# Editing a minibinder against a marine formyl transferase domain

The target is a formyl transferase N-terminal domain-containing protein from a marine metagenome.

Target sequence: MIRIYTKQRHISKITKFLNSLNIEHQIYTIKDNPSITPFDLGVSYCYPRKITDPLLSTPKKGFVNYHPAPLPMYKGPTELDDAIKNKEMQWGVTVHHMDKNYDSGPIIQIKKIDLHEPPTSPQELGALSHYFLFQLFKETVLDIYRGNAVTAK

Starting binder: MEEEELFRFLLSFIRAFSREGQDGDEESKEIFFEEFQRKHPEKFNNPKYRRELEELFGIMLDYSDDFRR

Backbone model:
Amino acid sequence: MIRIYTKQRHISKITKFLNSLNIEHQIYTIKDNPSITPFDLGVSYCYPRKITDPLLSTPKKGFVNYHPAPLPMYKGPTELDDAIKNKEMQWGVTVHHMDKNYDSGPIIQIKKIDLHEPPTSPQELGALSHYFLFQLFKETVLDIYRGNAVTAK
Amino acid sequence: MEEEELFRFLLSFIRAFSREGQDGDEESKEIFFEEFQRKHPEKFNNPKYRRELEELFGIMLDYSDDFRR
Repeated sequence: MIRIYTKQRHISKITKFLNSLNIEHQIYTIKDNPSITPFDLGVSYCYPRKITDPLLSTPKKGFVNYHPAPLPMYKGPTELDDAIKNKEMQWGVTVHHMDKNYDSGPIIQIKKIDLHEPPTSPQELGALSHYFLFQLFKETVLDIYRGNAVTAK
Repeated sequence: MEEEELFRFLLSFIRAFSREGQDGDEESKEIFFEEFQRKHPEKFNNPKYRRELEELFGIMLDYSDDFRR
């Protein structure tokens, strides 16, 4: 069973996708009480809190995090503004393992995005980032859950 | 390439919606979306382009005031 830790605005698309595949899941937001009941895989999808022990070590397969920027370079809360300043023409979104260091677990996959031209605003890059983050989620989450090699490039 | 064509289509919507549709109420945003699709009939008739644009629109509706966090 997959447990998803996310923001309210991401619930609908995630639930729709997992239900379309008949995948049992639970959704948690910051409004929910923490629970350490057993589950198989934890997913942090833009979750606004750090996930720490005992929750972090509760799932058998650990936690993975979906981050709407190309790690390791764009970790901070200002990554969109920084990308605009840097005039980035290449971008990306990342899924990585979470470990006890919270933000530095091994990268599973970066979905690279060729922007072709520098983005014109944080809003523009943000929309692209979150569109492609959800593509990455759809492309990888089941292989991660099942212990298969990730095939998304 | 088809992937580049899709990307540019999605980007054109992002830019148009950010200029003209982002500040409206929910009904105005839906009207904007419908009118944008009507202006691009060849893309609207392609099921892949329609599906991906609908998904992007949903994301943009959810993120109207929170792209920074």

All structures and binding outcomes here come from computed models of the complex, and none is measured.

## 1. Does F7Y/L11F reduce predicted binding?

Yes, it does. In the binder's first helix, Phe7 nestles against the target's Leu115, His116, Leu128 and Phe132, while Tyr7 keeps only Phe132. Phe11 trades Leu11's contact with target Glu124 for Leu115 and Leu128. Binder Arg8 gains a hydrogen bond to target His116, but binder Asp62 leaves target Arg9. The added hydroxyl and ring may crowd this greasy patch, and the starting design remains the current lead.

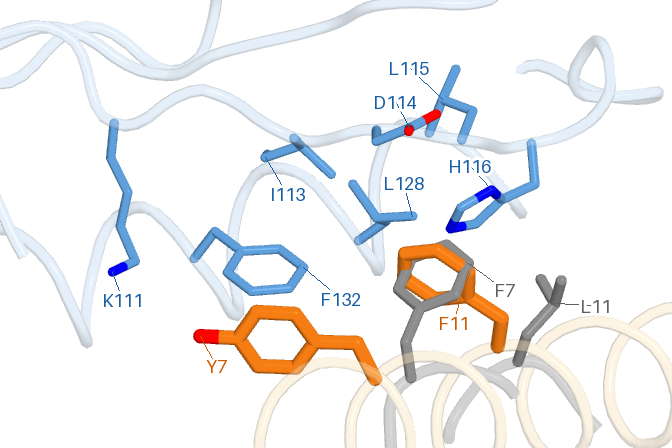
F7Y/L11F near target Leu115, His116, Leu128 and Phe132, with old side chains gray, new ones orange and target residues blue. These views use one predicted model apiece and draw its polar contacts as dashes; a bond that most other predictions lack is treated as absent in the text.

## 2. With F7L/L56F/D66L, is binding predicted to drop?

Yes, sharply, and no reliable complex emerges. The binder gives up Phe7's ring, enlarges Leu56 where its fourth helix meets target Tyr131, and loses the salt bridge from Asp66, in its tail loop, to target Arg9. Any of these could be responsible.

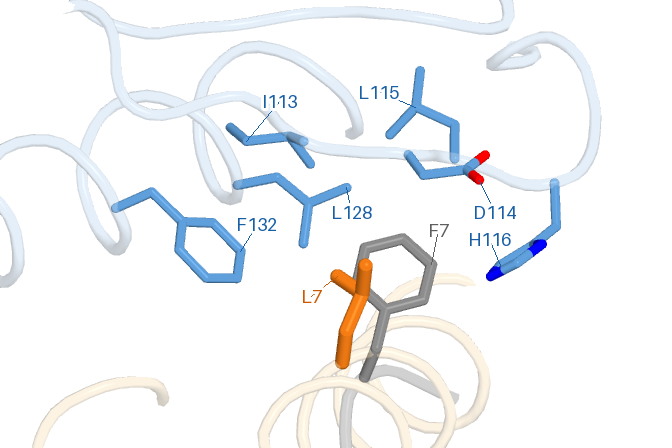
F7L beside target Leu115, His116, Leu128 and Phe132.

## 3. Does predicted binding rise after I14V/L56F/R68K?

No, it falls steeply, leaving the binder's placement uncertain. In the current lead, Ile14 rests on target Glu124, Ala127 and Leu128, and Arg68 pairs with target Asp81. Valine shortens the former and lysine keeps the latter's charge, but their effects cannot be separated from L56F's.

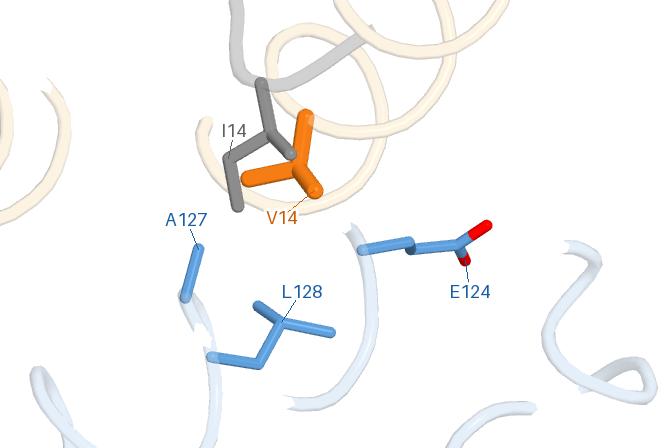
I14V beside target Glu124, Ala127 and Leu128.

## 4. How does L56W/D66W/R68K change predicted binding?

It erodes it badly, with no dependable docking. Bulky tryptophans replace the binder's leucine against target Tyr131 and its acid paired with target Arg9. Crowding and lost charge pairing are plausible causes, and lysine may also suit target Asp81 less well.

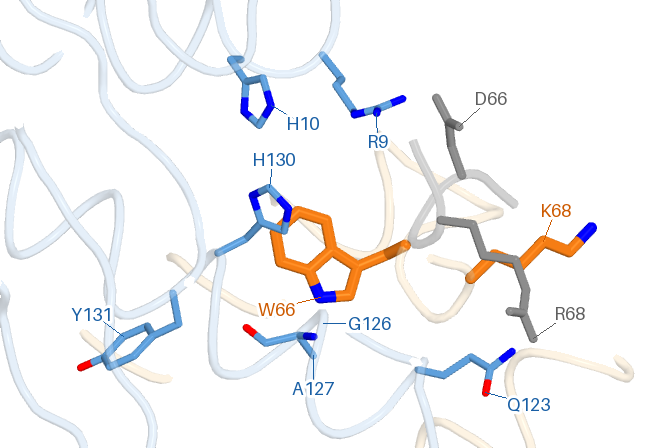
D66W/R68K laid onto the earlier design's pose, near target Arg9, His10 and His130.

## 5. Does R8L/R69Q weaken binding in the model?

Yes, greatly, and the model finds no convincing arrangement. Binder Arg8 only grazes target His116, and terminal Arg69 makes backbone hydrogen bonds with target Lys7 and Arg9. These contacts do little to explain so large a loss.

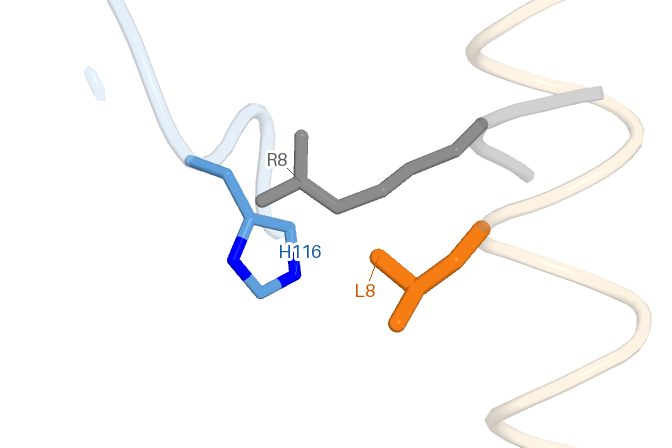
R8L beside target His116.

## 6. Suppose we introduce F7L/R15A: is binding expected to drop?

Yes, by a wide margin, with no trustworthy pose. Leucine offers less surface than binder Phe7, and alanine cannot replace the salt bridges from binder Arg15 to target Glu117 and Glu124. The first helix probably loses hydrophobic and electrostatic grip together.

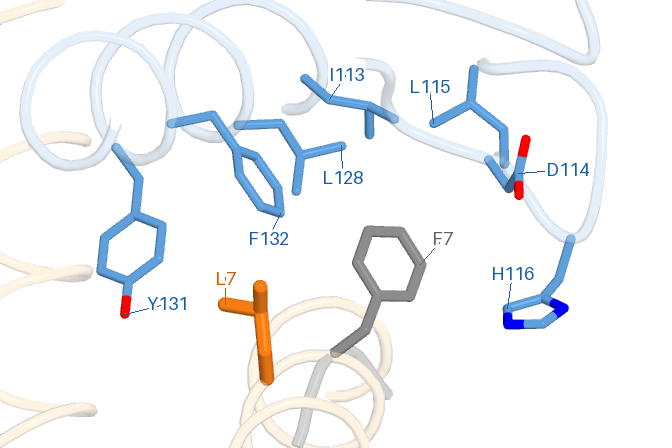
F7L amid target Leu115, Leu128 and Phe132.

## 7. Does modelled binding rise after D66Y/F67L/R68L?

No, it plunges, and the complex becomes uncertain. The binder's tail loses the charges that pair with target Arg9 and Asp81, plus the Phe67 ring lying on target Gln123, Gly126 and Ala127. Hydrophobic replacements seem a poor match for those charged partners.

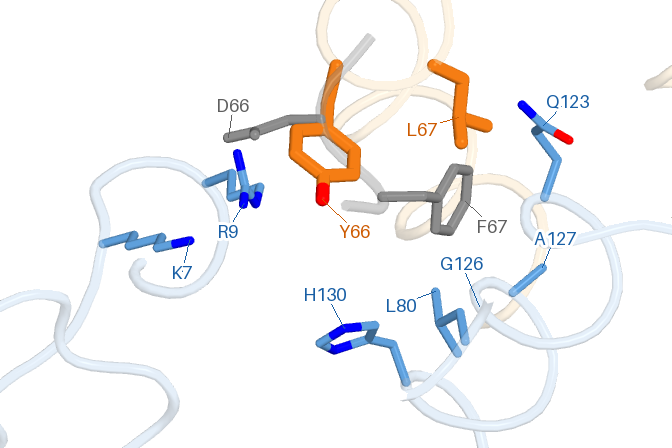
F67L/D66Y laid onto the earlier design's pose, near target Arg9, Gln123 and Ala127.

## 8. What does L11H/F67H do to predicted binding?

It erodes it. Binder His11 hydrogen-bonds to target Glu124 and touches Leu128, but binder His67 merely brushes target Gln123. Elsewhere, the binder gains packing at Arg15 and Gln22, yet Phe7 leaves target Leu115 and Tyr63 loses its hydrogen bond to target His130. The new contacts apparently cannot repay the losses.

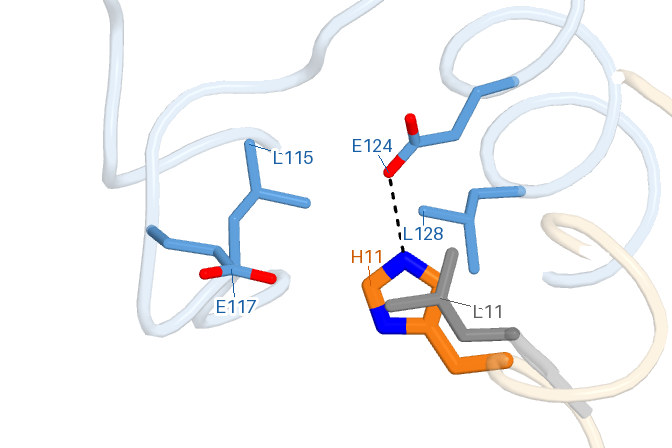
L11H beside target Glu124 and Leu128.

## 9. Does D62Q/F67H reduce predicted binding?

Yes, severely, and no pose is credible. Glutamine removes the binder's negative charge beside target Arg9, while histidine puts a smaller, more polar ring in place of binder Phe67. Either could loosen this end of the interface.

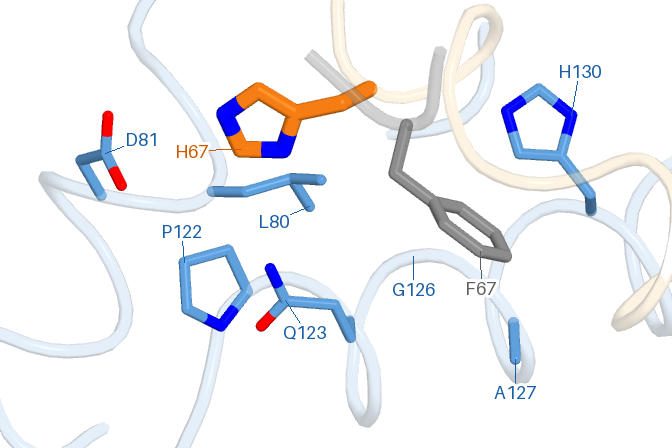
F67H near target Gln123, Gly126 and Ala127.

## 10. With Q22S/F67L, is binding predicted to drop?

Yes, it is. Binder loop position 22 has no lasting target contact before or after. Leu67 keeps target Gln123 but loses Gly126 and Ala127, and binder Glu52 stops packing against target Tyr131. A flat ring probably covers the Gly126 and Ala127 surface better than branched leucine.

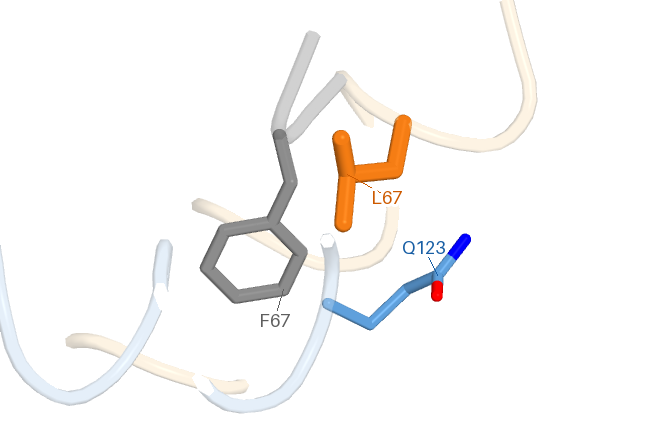
F67L beside target Gln123, with the old binder laid onto the new pose.

## 11. Does predicted binding rise after S18L/R50A?

Yes, it rises. Binder Ser18 makes no steady contact, whereas Leu18 reaches target Gln123 and Glu124, extending the first helix's footprint. Even polar residues have carbon stems that leucine can lean on. That is the likelier source of the gain, since binder position 50 stays off the target, though neither edit is tested alone. This becomes the current lead.

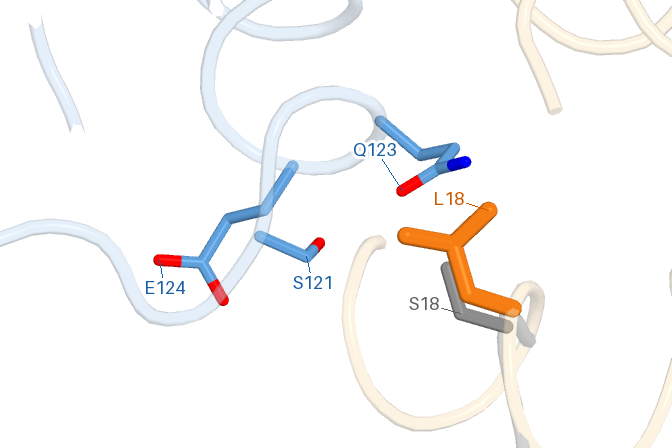
S18L beside target Ser121, Gln123 and Glu124.

## 12. How does R15M/Y63R change predicted binding?

It erodes it heavily, leaving no reliable complex. Methionine removes the binder's charge facing target Glu117 and Glu124. Arginine replaces binder Tyr63, whose ring sits against target Arg9, His10 and His130, and may be repelled by that Arg9.

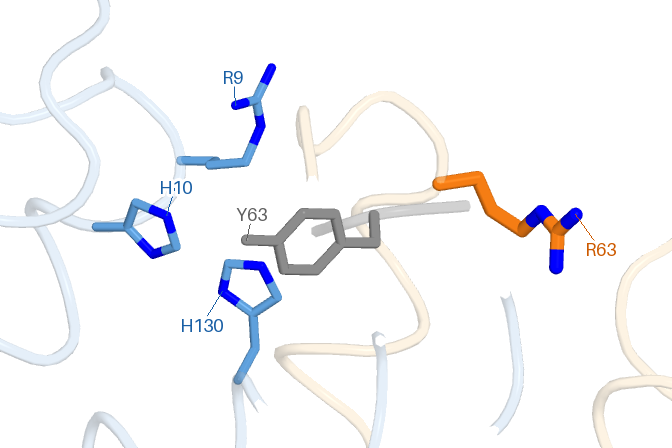
Y63R beside target Arg9, His10 and His130.

## 13. Does E52V/D62Q reduce modelled binding?

No, it holds about level. Binder Val52 still touches target Tyr131 without Glu52's hydrogen bond, and Gln62 still meets target Arg9. Neither acid looks essential, which casts suspicion on F67H in step 9, although the background differs. The current lead is unchanged.

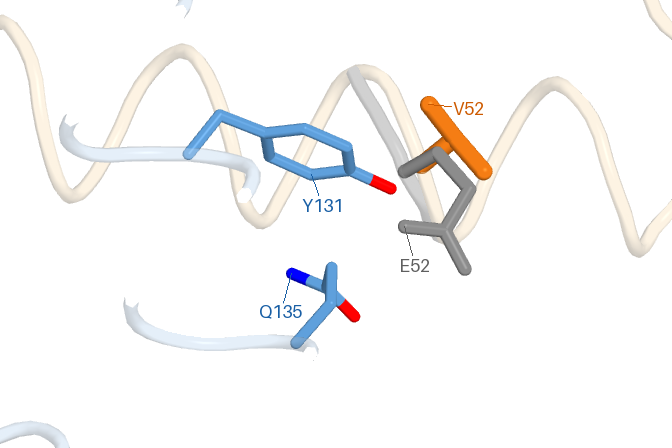
E52V beside target Tyr131 and Gln135.

## 14. Suppose we introduce Y63F/F67P: is binding expected to drop?

No, it is predicted to stay roughly level. Binder Phe63 keeps target Arg9 and His130 but loses His10, including the hydrogen bond. In the current lead's model, Phe67 has no steady contact, so proline may have little to disrupt. Neither edit is kept here.

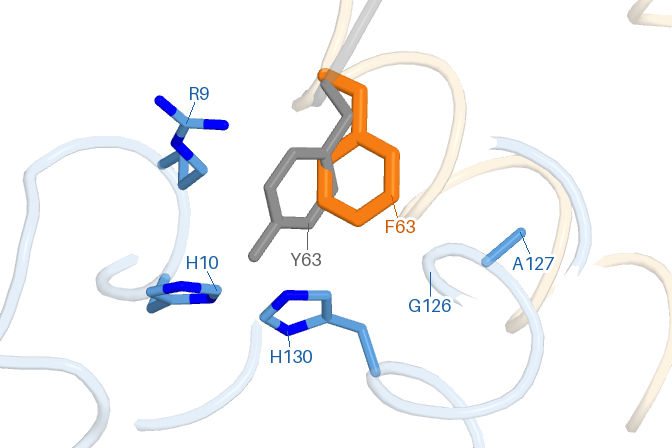
Y63F near target Arg9, His10 and His130.

## 15. Does predicted binding rise after D62G/Y63F/R69S?

Yes, it rises. Binder Phe63 lies against target Arg9, His10 and His130 without tyrosine's hydrogen bond, while Gly62 only skims Arg9. Ser69 makes a backbone hydrogen bond with target Lys7, which Arg69 lacks in the preceding lead. Glycine's flexibility may help the tail settle, but no single edit can take the credit. All three enter the current lead.

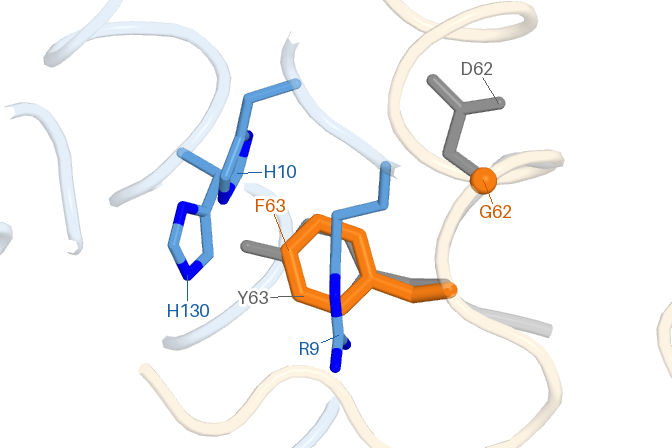
Y63F/D62G beside target Arg9, His10 and His130.

## 16. What does L56F/D66E do to predicted binding?

It erodes it sharply. Binder Phe56 still meets target Tyr131. Longer Glu66 presses against target Arg9, which Asp66 only grazes, while binder Phe63 loses that arginine. Every variant enlarging position 56 so far has fared badly, suggesting a tight fit, though always alongside other edits.

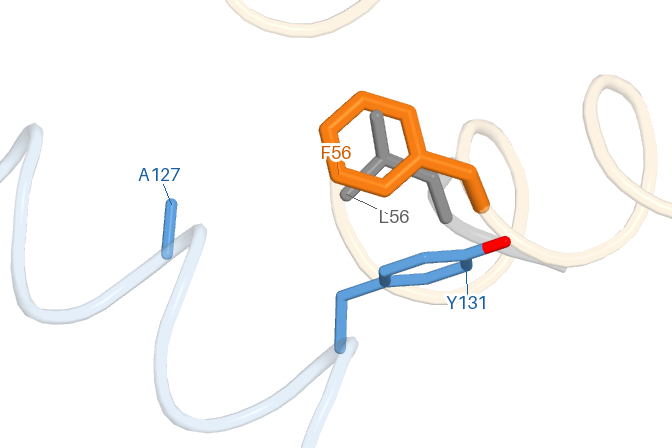
L56F beside target Ala127 and Tyr131.

## 17. Does L18P/F63L reduce predicted binding?

Yes, drastically. Binder Pro18 loses target Gln123 and Glu124 and may distort its helix. Leu63 keeps target His130 and picks up Ala127, but abandons Arg9 and His10. A regained salt bridge from binder Asp66 to target Arg9 does not compensate.

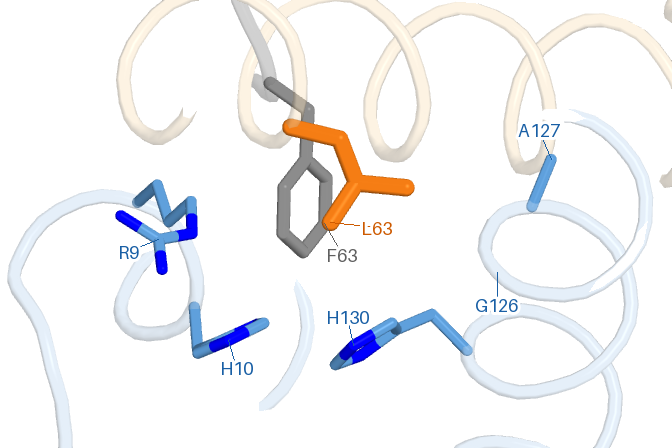
F63L near target Arg9, His10, Ala127 and His130.

## 18. With E52D/R68S, is binding predicted to drop?

Yes, it is. Binder Asp52 preserves the packing and hydrogen bond with target Tyr131, though binder Leu56 shifts from that ring to Ala127. Ser68 loses the salt bridge to target Asp81, probably the more direct cost.

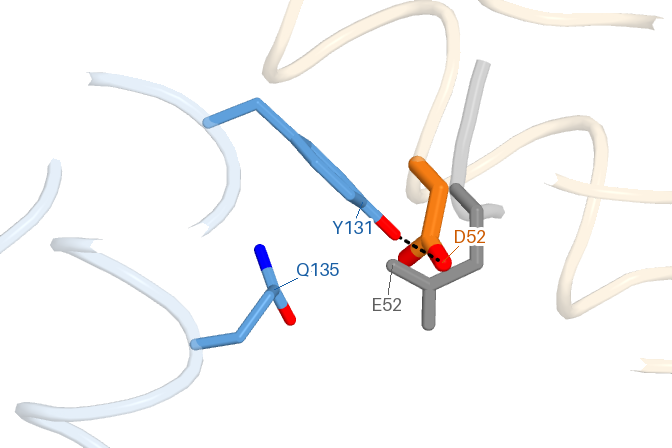
E52D beside target Tyr131 and Gln135.

## 19. Does modelled binding rise after Q37K/L56F/F63Y?

No, it falls a long way. Position 37, in the binder's second helix, stays off the target, and Phe56 keeps target Tyr131. Tyr63 loses steady contact, and binder Ile59 leaves target His130, while binder Asp66 and Phe67 engage target Arg9 and His130, respectively. Since tyrosine fits in earlier leads, Phe56 may be displacing this region.

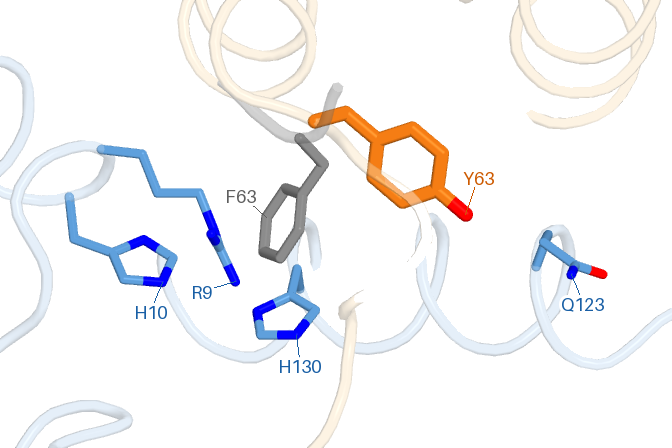
F63Y near target Arg9, His10 and His130.

## What this target wants from a binder

The best design comes from step 15 and carries S18L/R50A/D62G/Y63F/R69S. Its interface is confidently modelled, and its predicted binding is far better than at the start.

Final binder: MEEEELFRFLLSFIRAFLREGQDGDEESKEIFFEEFQRKHPEKFNNPKYARELEELFGIMLGFSDDFRS

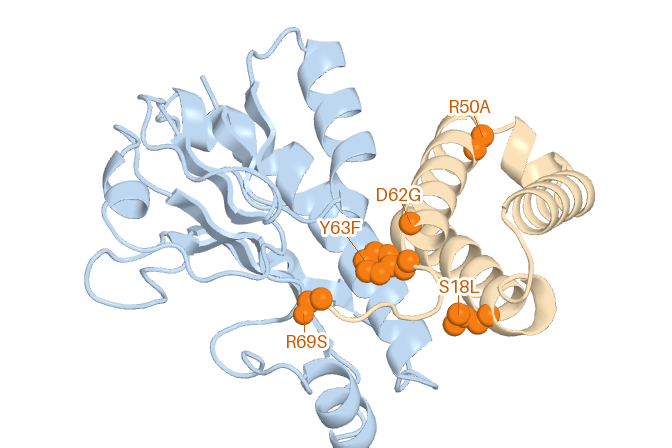
The final complex, with the target pale blue, the binder pale orange and changed side chains as orange spheres.

Along the binder's first helix, the predictions favor Phe7 on the target's Leu115, Leu128 and Phe132 patch, aliphatic side chains at 10, 11, 14 and 18, and positive Arg15 facing target Glu117 and Glu124.

In the fourth helix, they favor binder Leu56 and Ile59 against target Tyr131, with more latitude at 52 and 62. Binder Glu55 pairs with target Lys138 and Met60 covers target Ala127, though neither is varied.

In the tail, they favor an aromatic ring at 63 against target Arg9, His10 and His130, and Arg68 for target Asp81. Binder Phe67 covers target Gln123, Gly126 and Ala127 in the final model, but its importance seems to depend on context.

The models discourage bulk at binder position 56, proline at 18, replacing Phe7, losing the ring at 63, and stripping the charge from 15 or 68. Because every edit comes with companions, these preferences remain inferences.